# Editing a nanobody against a helix-turn-helix protein

The target is a helix-turn-helix domain-containing protein from Enterobacterales.

Target sequence: MNNQLKAKISNHMTQVSIGEHLGISSQAVGKWLRKGVIPTKRIVPLCEILNWKVTPHEIDPSSYPNPTDGLPKQGA

Starting nanobody, numbered sequentially along the chain: QVQLVETGGGLVQPGGSLRLSCTASGFTFSDSYMYWVRQAPGKGLEWLSGISDDGLITSYARSVKGRFTISRDNAKNTLYLQMNSLQPDDTAVYFCVKLEIYPAIRLRVEYWGQGTQVTVSS

Predicted complex (target, then binder):
Amino acid sequence: MNNQLKAKISNHMTQVSIGEHLGISSQAVGKWLRKGVIPTKRIVPLCEILNWKVTPHEIDPSSYPNPTDGLPKQGA
Amino acid sequence: QVQLVETGGGLVQPGGSLRLSCTASGFTFSDSYMYWVRQAPGKGLEWLSGISDDGLITSYARSVKGRFTISRDNAKNTLYLQMNSLQPDDTAVYFCVKLEIYPAIRLRVEYWGQGTQVTVSS
């Protein structure tokens, strides 16, 4: 995960707020951002609490190879 | 009303280059995730490249990485795809796509241009 993406996440929500919404410590969220690796099962929930300002494809294109992977269902 | 208009397609020889443009209107272009998709004759849709609203985050399909470059000019409401080292199997209709997400109702909507034909042939 590149530094521009890390900054975009941090500018939208604090690590404490992310932790509160996901039910994990802010310390665990901080580790994700320092390492640049978010656990796969956490990617979609993280994107949802960020109001989809960042997509699963942007976070992990290996696990989400299409731009709409992990997003809400397509509307009419 | 969302409108996306692709231009810059045409006939090019193998190894050649083209730059596609997508001019956007009817929405706040600088707030939108945008991407390029192509459809080769008799084939399905293939996603190629995407770019974040501010242009700082880009991604590429493995088939085009290193050859194609996505960019945007938010002042001109225009999305670009620079295509280098073109080969016959790059022949396709190329579409510009706008992604809209409505979080409150958990829906996404994709708005498509009409496409521009790219033909790579000797």

All structures and binding changes here are computed predictions rather than observations.

## CDR3 and the charged contacts

What does L107P do in the binder's CDR3? Predicted affinity falls. Leucine rests against target K73 and G75, whereas the variant cannot be placed reliably. Proline may distort the loop. The starting design remains the template, the best design so far.

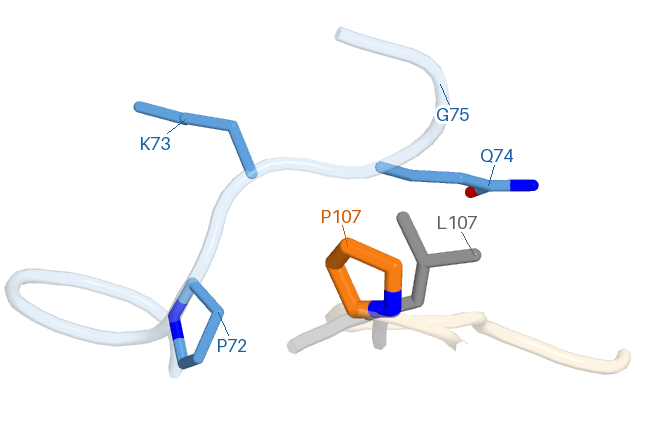
L107P near target K73 and G75, with the old side chain gray, the new one orange and target residues blue. Each close-up shows one of several predicted models, with close polar atoms joined by dashes; the text follows the consensus of the predictions, so the two can differ.

How do D53E, I57V and R106K fare together? Predicted affinity holds about level, so the template stays. Binder D53 and R106 form salt bridges with target K8 and E48, respectively, while binder I57 meets target L5 and E58. The edits preserve charge or hydrophobicity, which may explain the tolerance, though the variant's pose is uncertain.

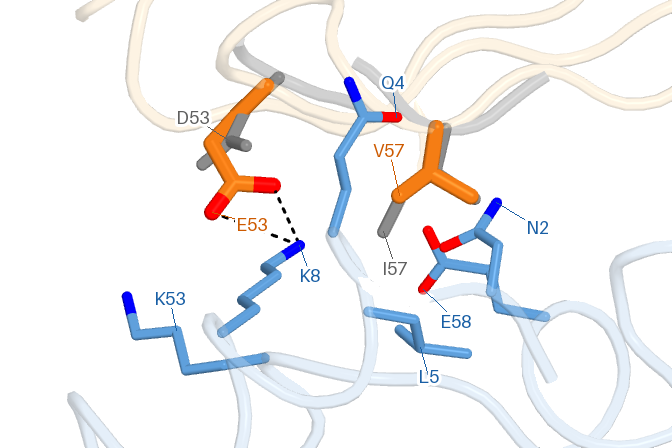
I57V and D53E near target L5, K8 and E58.

What follows from Y33R with R106H? Predicted affinity rises, making this the template. In CDR1, tyrosine simply lies against target E58. Arginine forms a salt bridge with it, touches target T55 and hydrogen-bonds to the target's K53 backbone. Binder H106 gives up the bridge to target E48 and only grazes P72 and K73. The new charge pair plausibly outweighs that loss, but this variant cannot separate the edits.

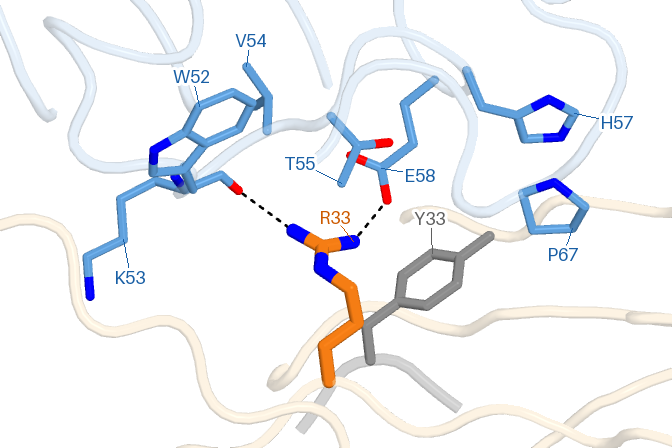
Y33R near target K53, T55 and E58.

What about R108A in CDR3? Predicted affinity falls. Arginine lies against target T68 and Q74, and its backbone hydrogen-bonds to the backbones of K73 and G75. Alanine instead touches target L71 and bonds to the P72 backbone, suggesting that the long side chain helps align the loop.

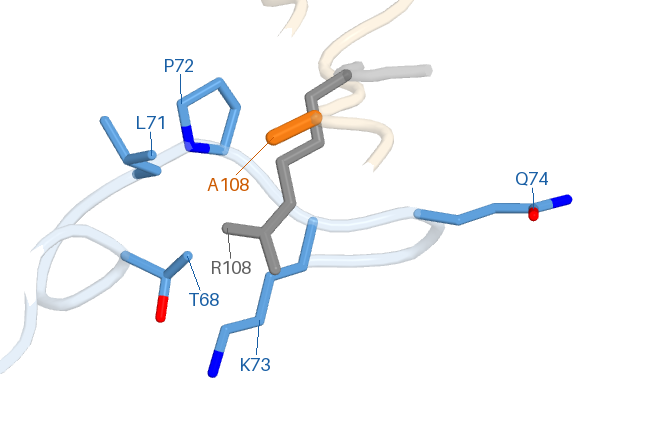
R108A near target T68, L71 and Q74.

## The CDR2 edge, CDR1 and the target's tail

What happens with D31E, I57V and S59G? Predicted affinity rises sharply, and all three enter the template. Binder position 31 makes no lasting contact either way. V57 keeps target L5 and E58 but loses K8. G59 only brushes target H57, where serine sat snugly, and the binder's Y60 backbone now hydrogen-bonds to that histidine. Binder L99 and R108 also gain contacts with target L71 and K73, respectively. Smaller side chains may let CDR2 settle closer.

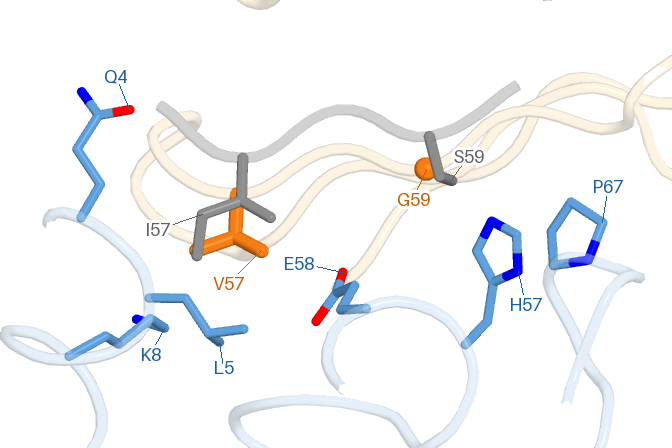
I57V and S59G near target L5, H57 and E58.

How does the template respond to R33Y, L107W and R108N? Predicted affinity falls steeply, and no reliable pose emerges. The edits remove the charge facing target E58 and alter two residues along the target's tail, at P72 to G75. Any of them could contribute.

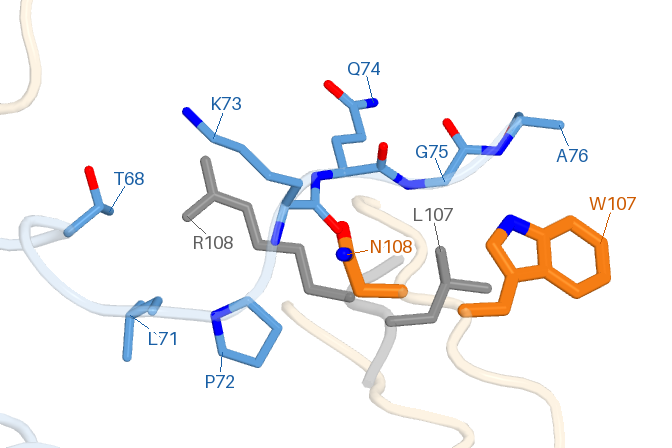
R108N and L107W, overlaid on the template's pose, near target P72 to G75.

What does R33S do alone? It brings a large fall in predicted affinity. Serine keeps none of arginine's contacts with target K53, T55 and E58, and binder D53 loses its salt bridge to target K53. The site appears to need arginine's reach and positive charge.

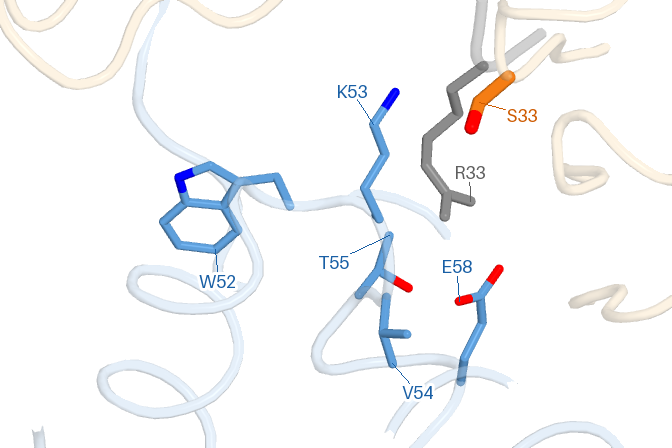
R33S near target K53, T55 and E58.

And E110A in CDR3? Predicted affinity rises, and the edit joins the template. Glutamate hydrogen-bonds to target Q74, while alanine merely skims A76. Elsewhere, binder R108 gains a hydrogen bond to the target's T68 backbone, and binder V57 and L107 pick up target K8 and K73, although binder L99 loosens from target L71. Giving up one bond may let neighbouring residues fit better.

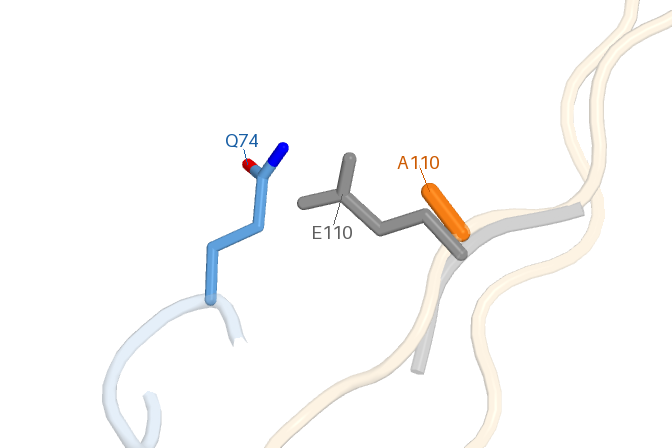
E110A near target Q74.

What comes of D53Y in CDR2? Predicted affinity falls sharply. Aspartate bridges target K8 and K53, which a bulky, neutral ring cannot do. That loss is a likely cause, though the variant has no dependable pose.

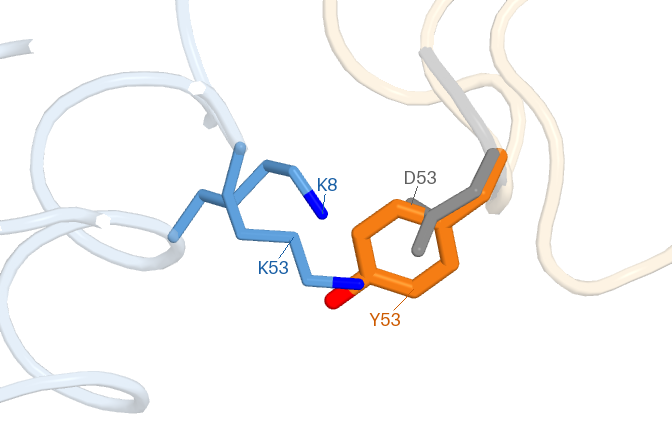
D53Y, overlaid on the template's pose, near target K8 and K53.

## The CDR3 backbone pairing and the other loops

How do L56I, V57I and R108A combine? The fall in predicted affinity is large. Binder I56 meets target Q4 more fully than leucine does, while I57 loses target K8. A108 preserves the backbone bonds to target K73 and G75 but loses arginine's contacts with T68, P72 and Q74. Each edit's share is unclear.

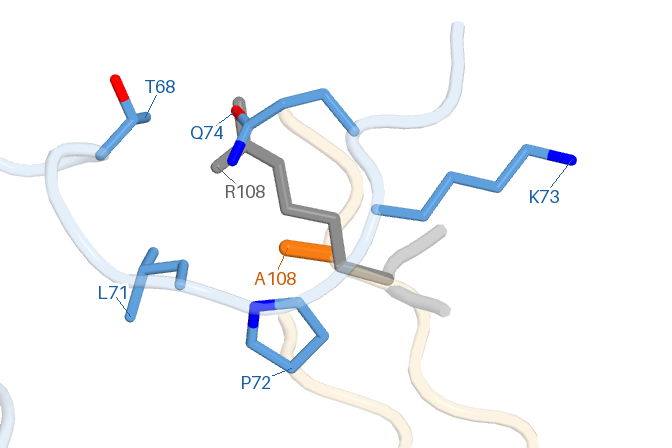
R108A near target T68, P72 and Q74.

What about R33L with A110F? Predicted affinity falls heavily, with no trustworthy placement. Leucine cannot reproduce arginine's salt bridge to target E58, and phenylalanine adds bulk near target A76. The first explanation agrees with R33S, but the second edit may also matter.

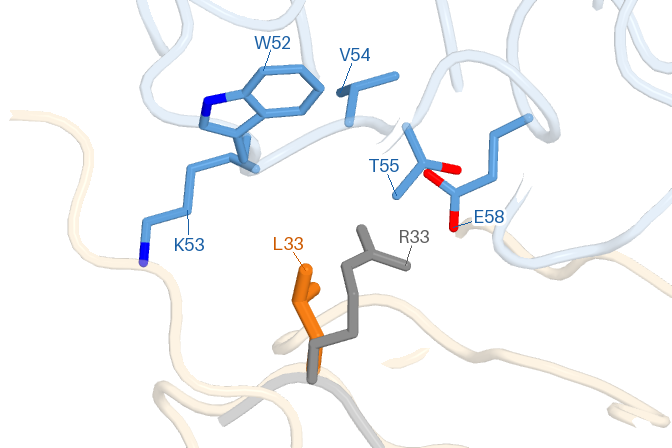
R33L near target K53, T55 and E58.

What does R108A alone do on the current template? Predicted affinity falls sharply. Arginine now spans target T68 and L71 to Q74. Alanine retains only the L71 contact and the backbone bond to K73, losing the bonds to T68 and G75. Arginine's length and hydrogen bonding seem to hold the target's tail against CDR3.

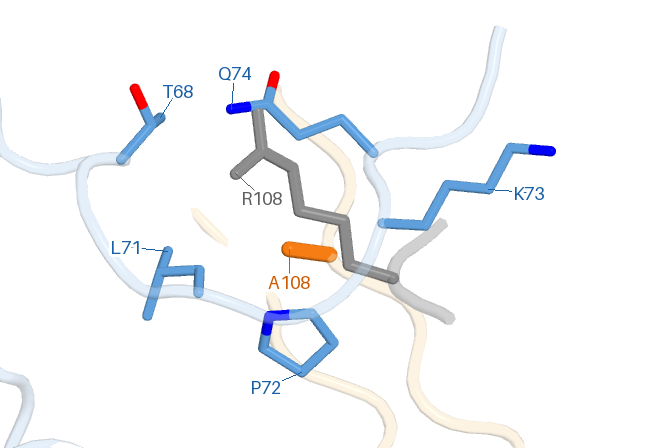
R108A near target T68 and L71 to Q74.

What if G59S and H106R accompany R108A? Predicted affinity falls far below the template's. Binder S59 hydrogen-bonds to target H57, and the R106 backbone bonds to that of target K73, both replacing faint contacts. However, A108 loses most of arginine's packing, and binder D53 loses target K53. The new bonds apparently cannot compensate.

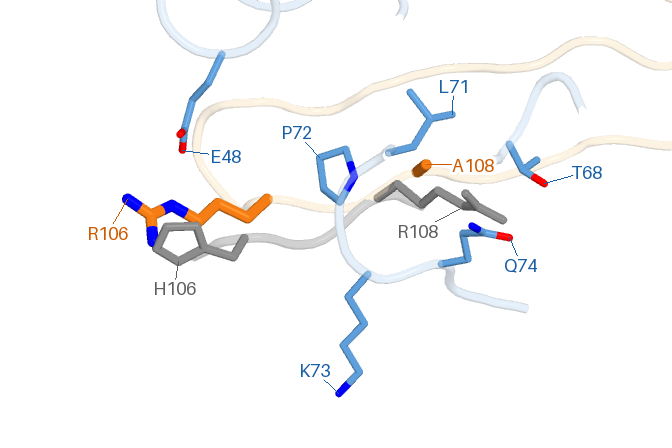
R108A and H106R near target E48, T68 and K73.

How does a variant with D53L and V57W fare? Predicted affinity falls steeply, and the pose is unresolved. Leucine removes the charge paired with target K8 and K53. Tryptophan may also crowd valine's place against target L5, K8 and E58.

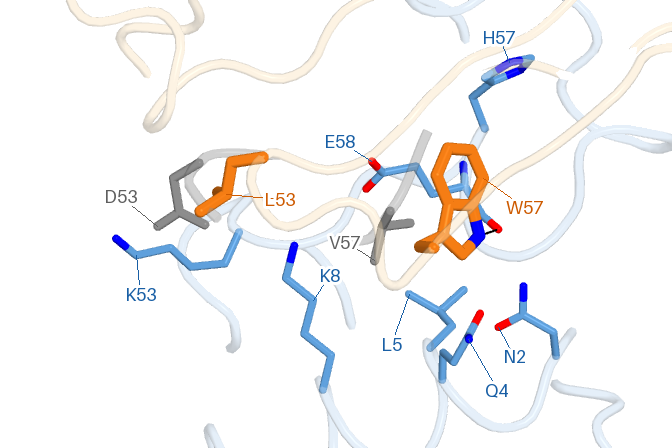
V57W and D53L near target L5, K8, K53 and E58.

And L107E with R108A? A large fall in predicted affinity follows. Leucine's packing against target K73 and G75 gives way to glancing contacts with P72, K73 and A76. Binder A108 again keeps only target L71 and the K73 backbone bond. Since R108A alone is so costly, glutamate's own effect is uncertain.

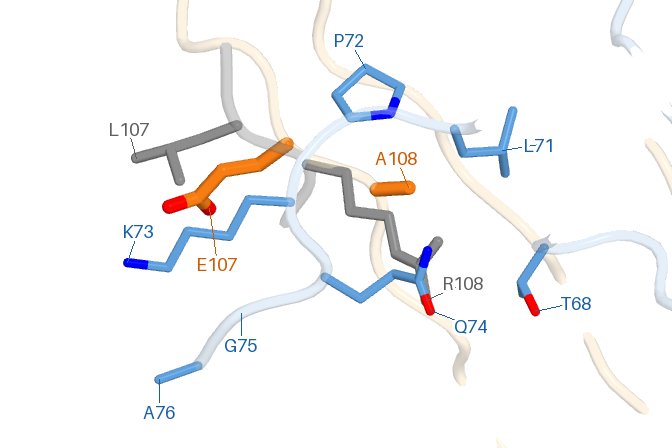
R108A and L107E near target L71 to A76.

## Around target H57 and P67

What results from L56I, G59Y and R108D? Predicted affinity falls greatly, and the variant cannot be positioned with confidence. Binder position 56 scarcely reaches target Q4 in the template. Tyrosine may crowd target H57, while aspartate reverses the charge and shortens the reach of the residue along the target's tail.

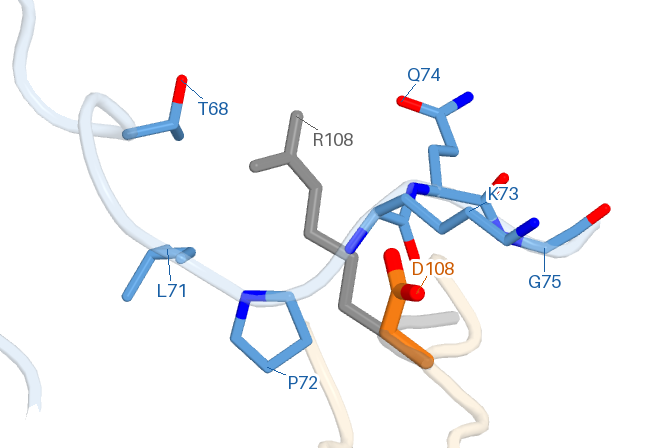
R108D, overlaid on the template's pose, near target T68 and L71 to G75.

What do V57I and G59S, both returns to starting residues, do? Predicted affinity falls sharply. Binder I57 trades target K8 for Q4, and S59 only brushes target H57, E58 and P67. The binder's Y60 backbone loses its bond to target H57, and its A61 leaves target P67. This supports a need for compactness here, without showing which position matters more.

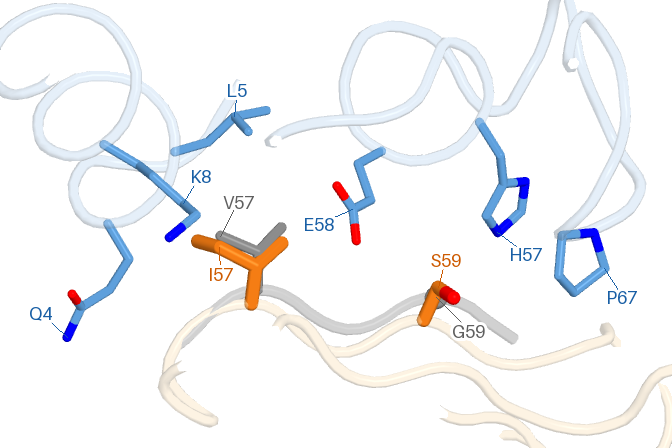
V57I and G59S near target K8, H57 and P67.

What is the effect of Y35N, G59Q and L99V? Predicted affinity falls steeply, leaving no clear pose. Asparagine replaces a ring resting on target P67 and T68, glutamine adds bulk beside target H57, and valine shortens a side chain that just reaches target L71. The contacts cannot single out a cause.

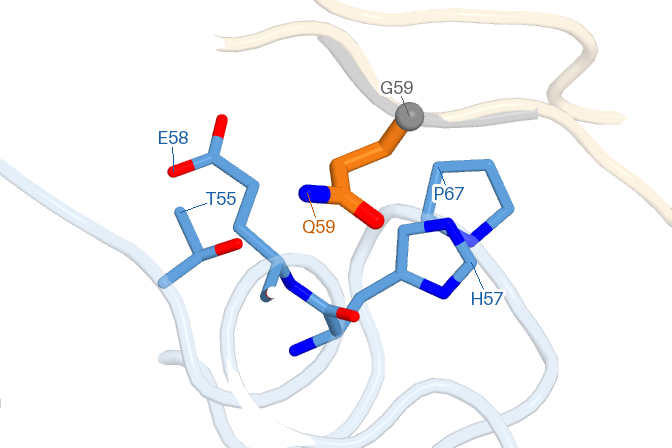
G59Q, overlaid on the template's pose, near target H57 and P67.

## What this target wants from a binder

The best design carries D31E, Y33R, I57V, S59G, R106H and E110A. Its predicted affinity is far above the starting design's, and its interface is modelled with confidence.

Its sequence: QVQLVETGGGLVQPGGSLRLSCTASGFTFSESRMYWVRQAPGKGLEWLSGISDDGLVTGYARSVKGRFTISRDNAKNTLYLQMNSLQPDDTAVYFCVKLEIYPAIHLRVAYWGQGTQVTVSS

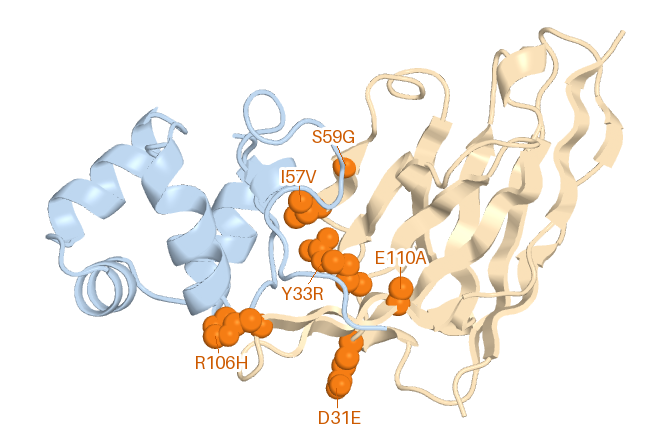
The final complex, with the target pale blue, the binder pale orange and side chains that differ from the start as orange spheres.

The predictions favor long, positive side chains at two binder positions: R33 against target E58 and the K53 backbone, and R108 along target T68 and the tail. They also favor acidic CDR2 residues, with D53 bridging target K8 and K53, and D54 pairing with K8.

Compact V57 and G59 are preferred as a pair, apparently letting the binder's Y60 backbone reach target H57. Alanine is favored over glutamate at binder position 110. Aromatic and nonpolar binder residues complete the modelled interface: Y35, W47 and A61 around target P67 and T68, I101 and P103 on target W52, and L107 on the tail.

The predictions argue against shortening R33 or R108, replacing D53 with a bulky neutral residue, enlarging positions 57 and 59 together, or placing proline at 107.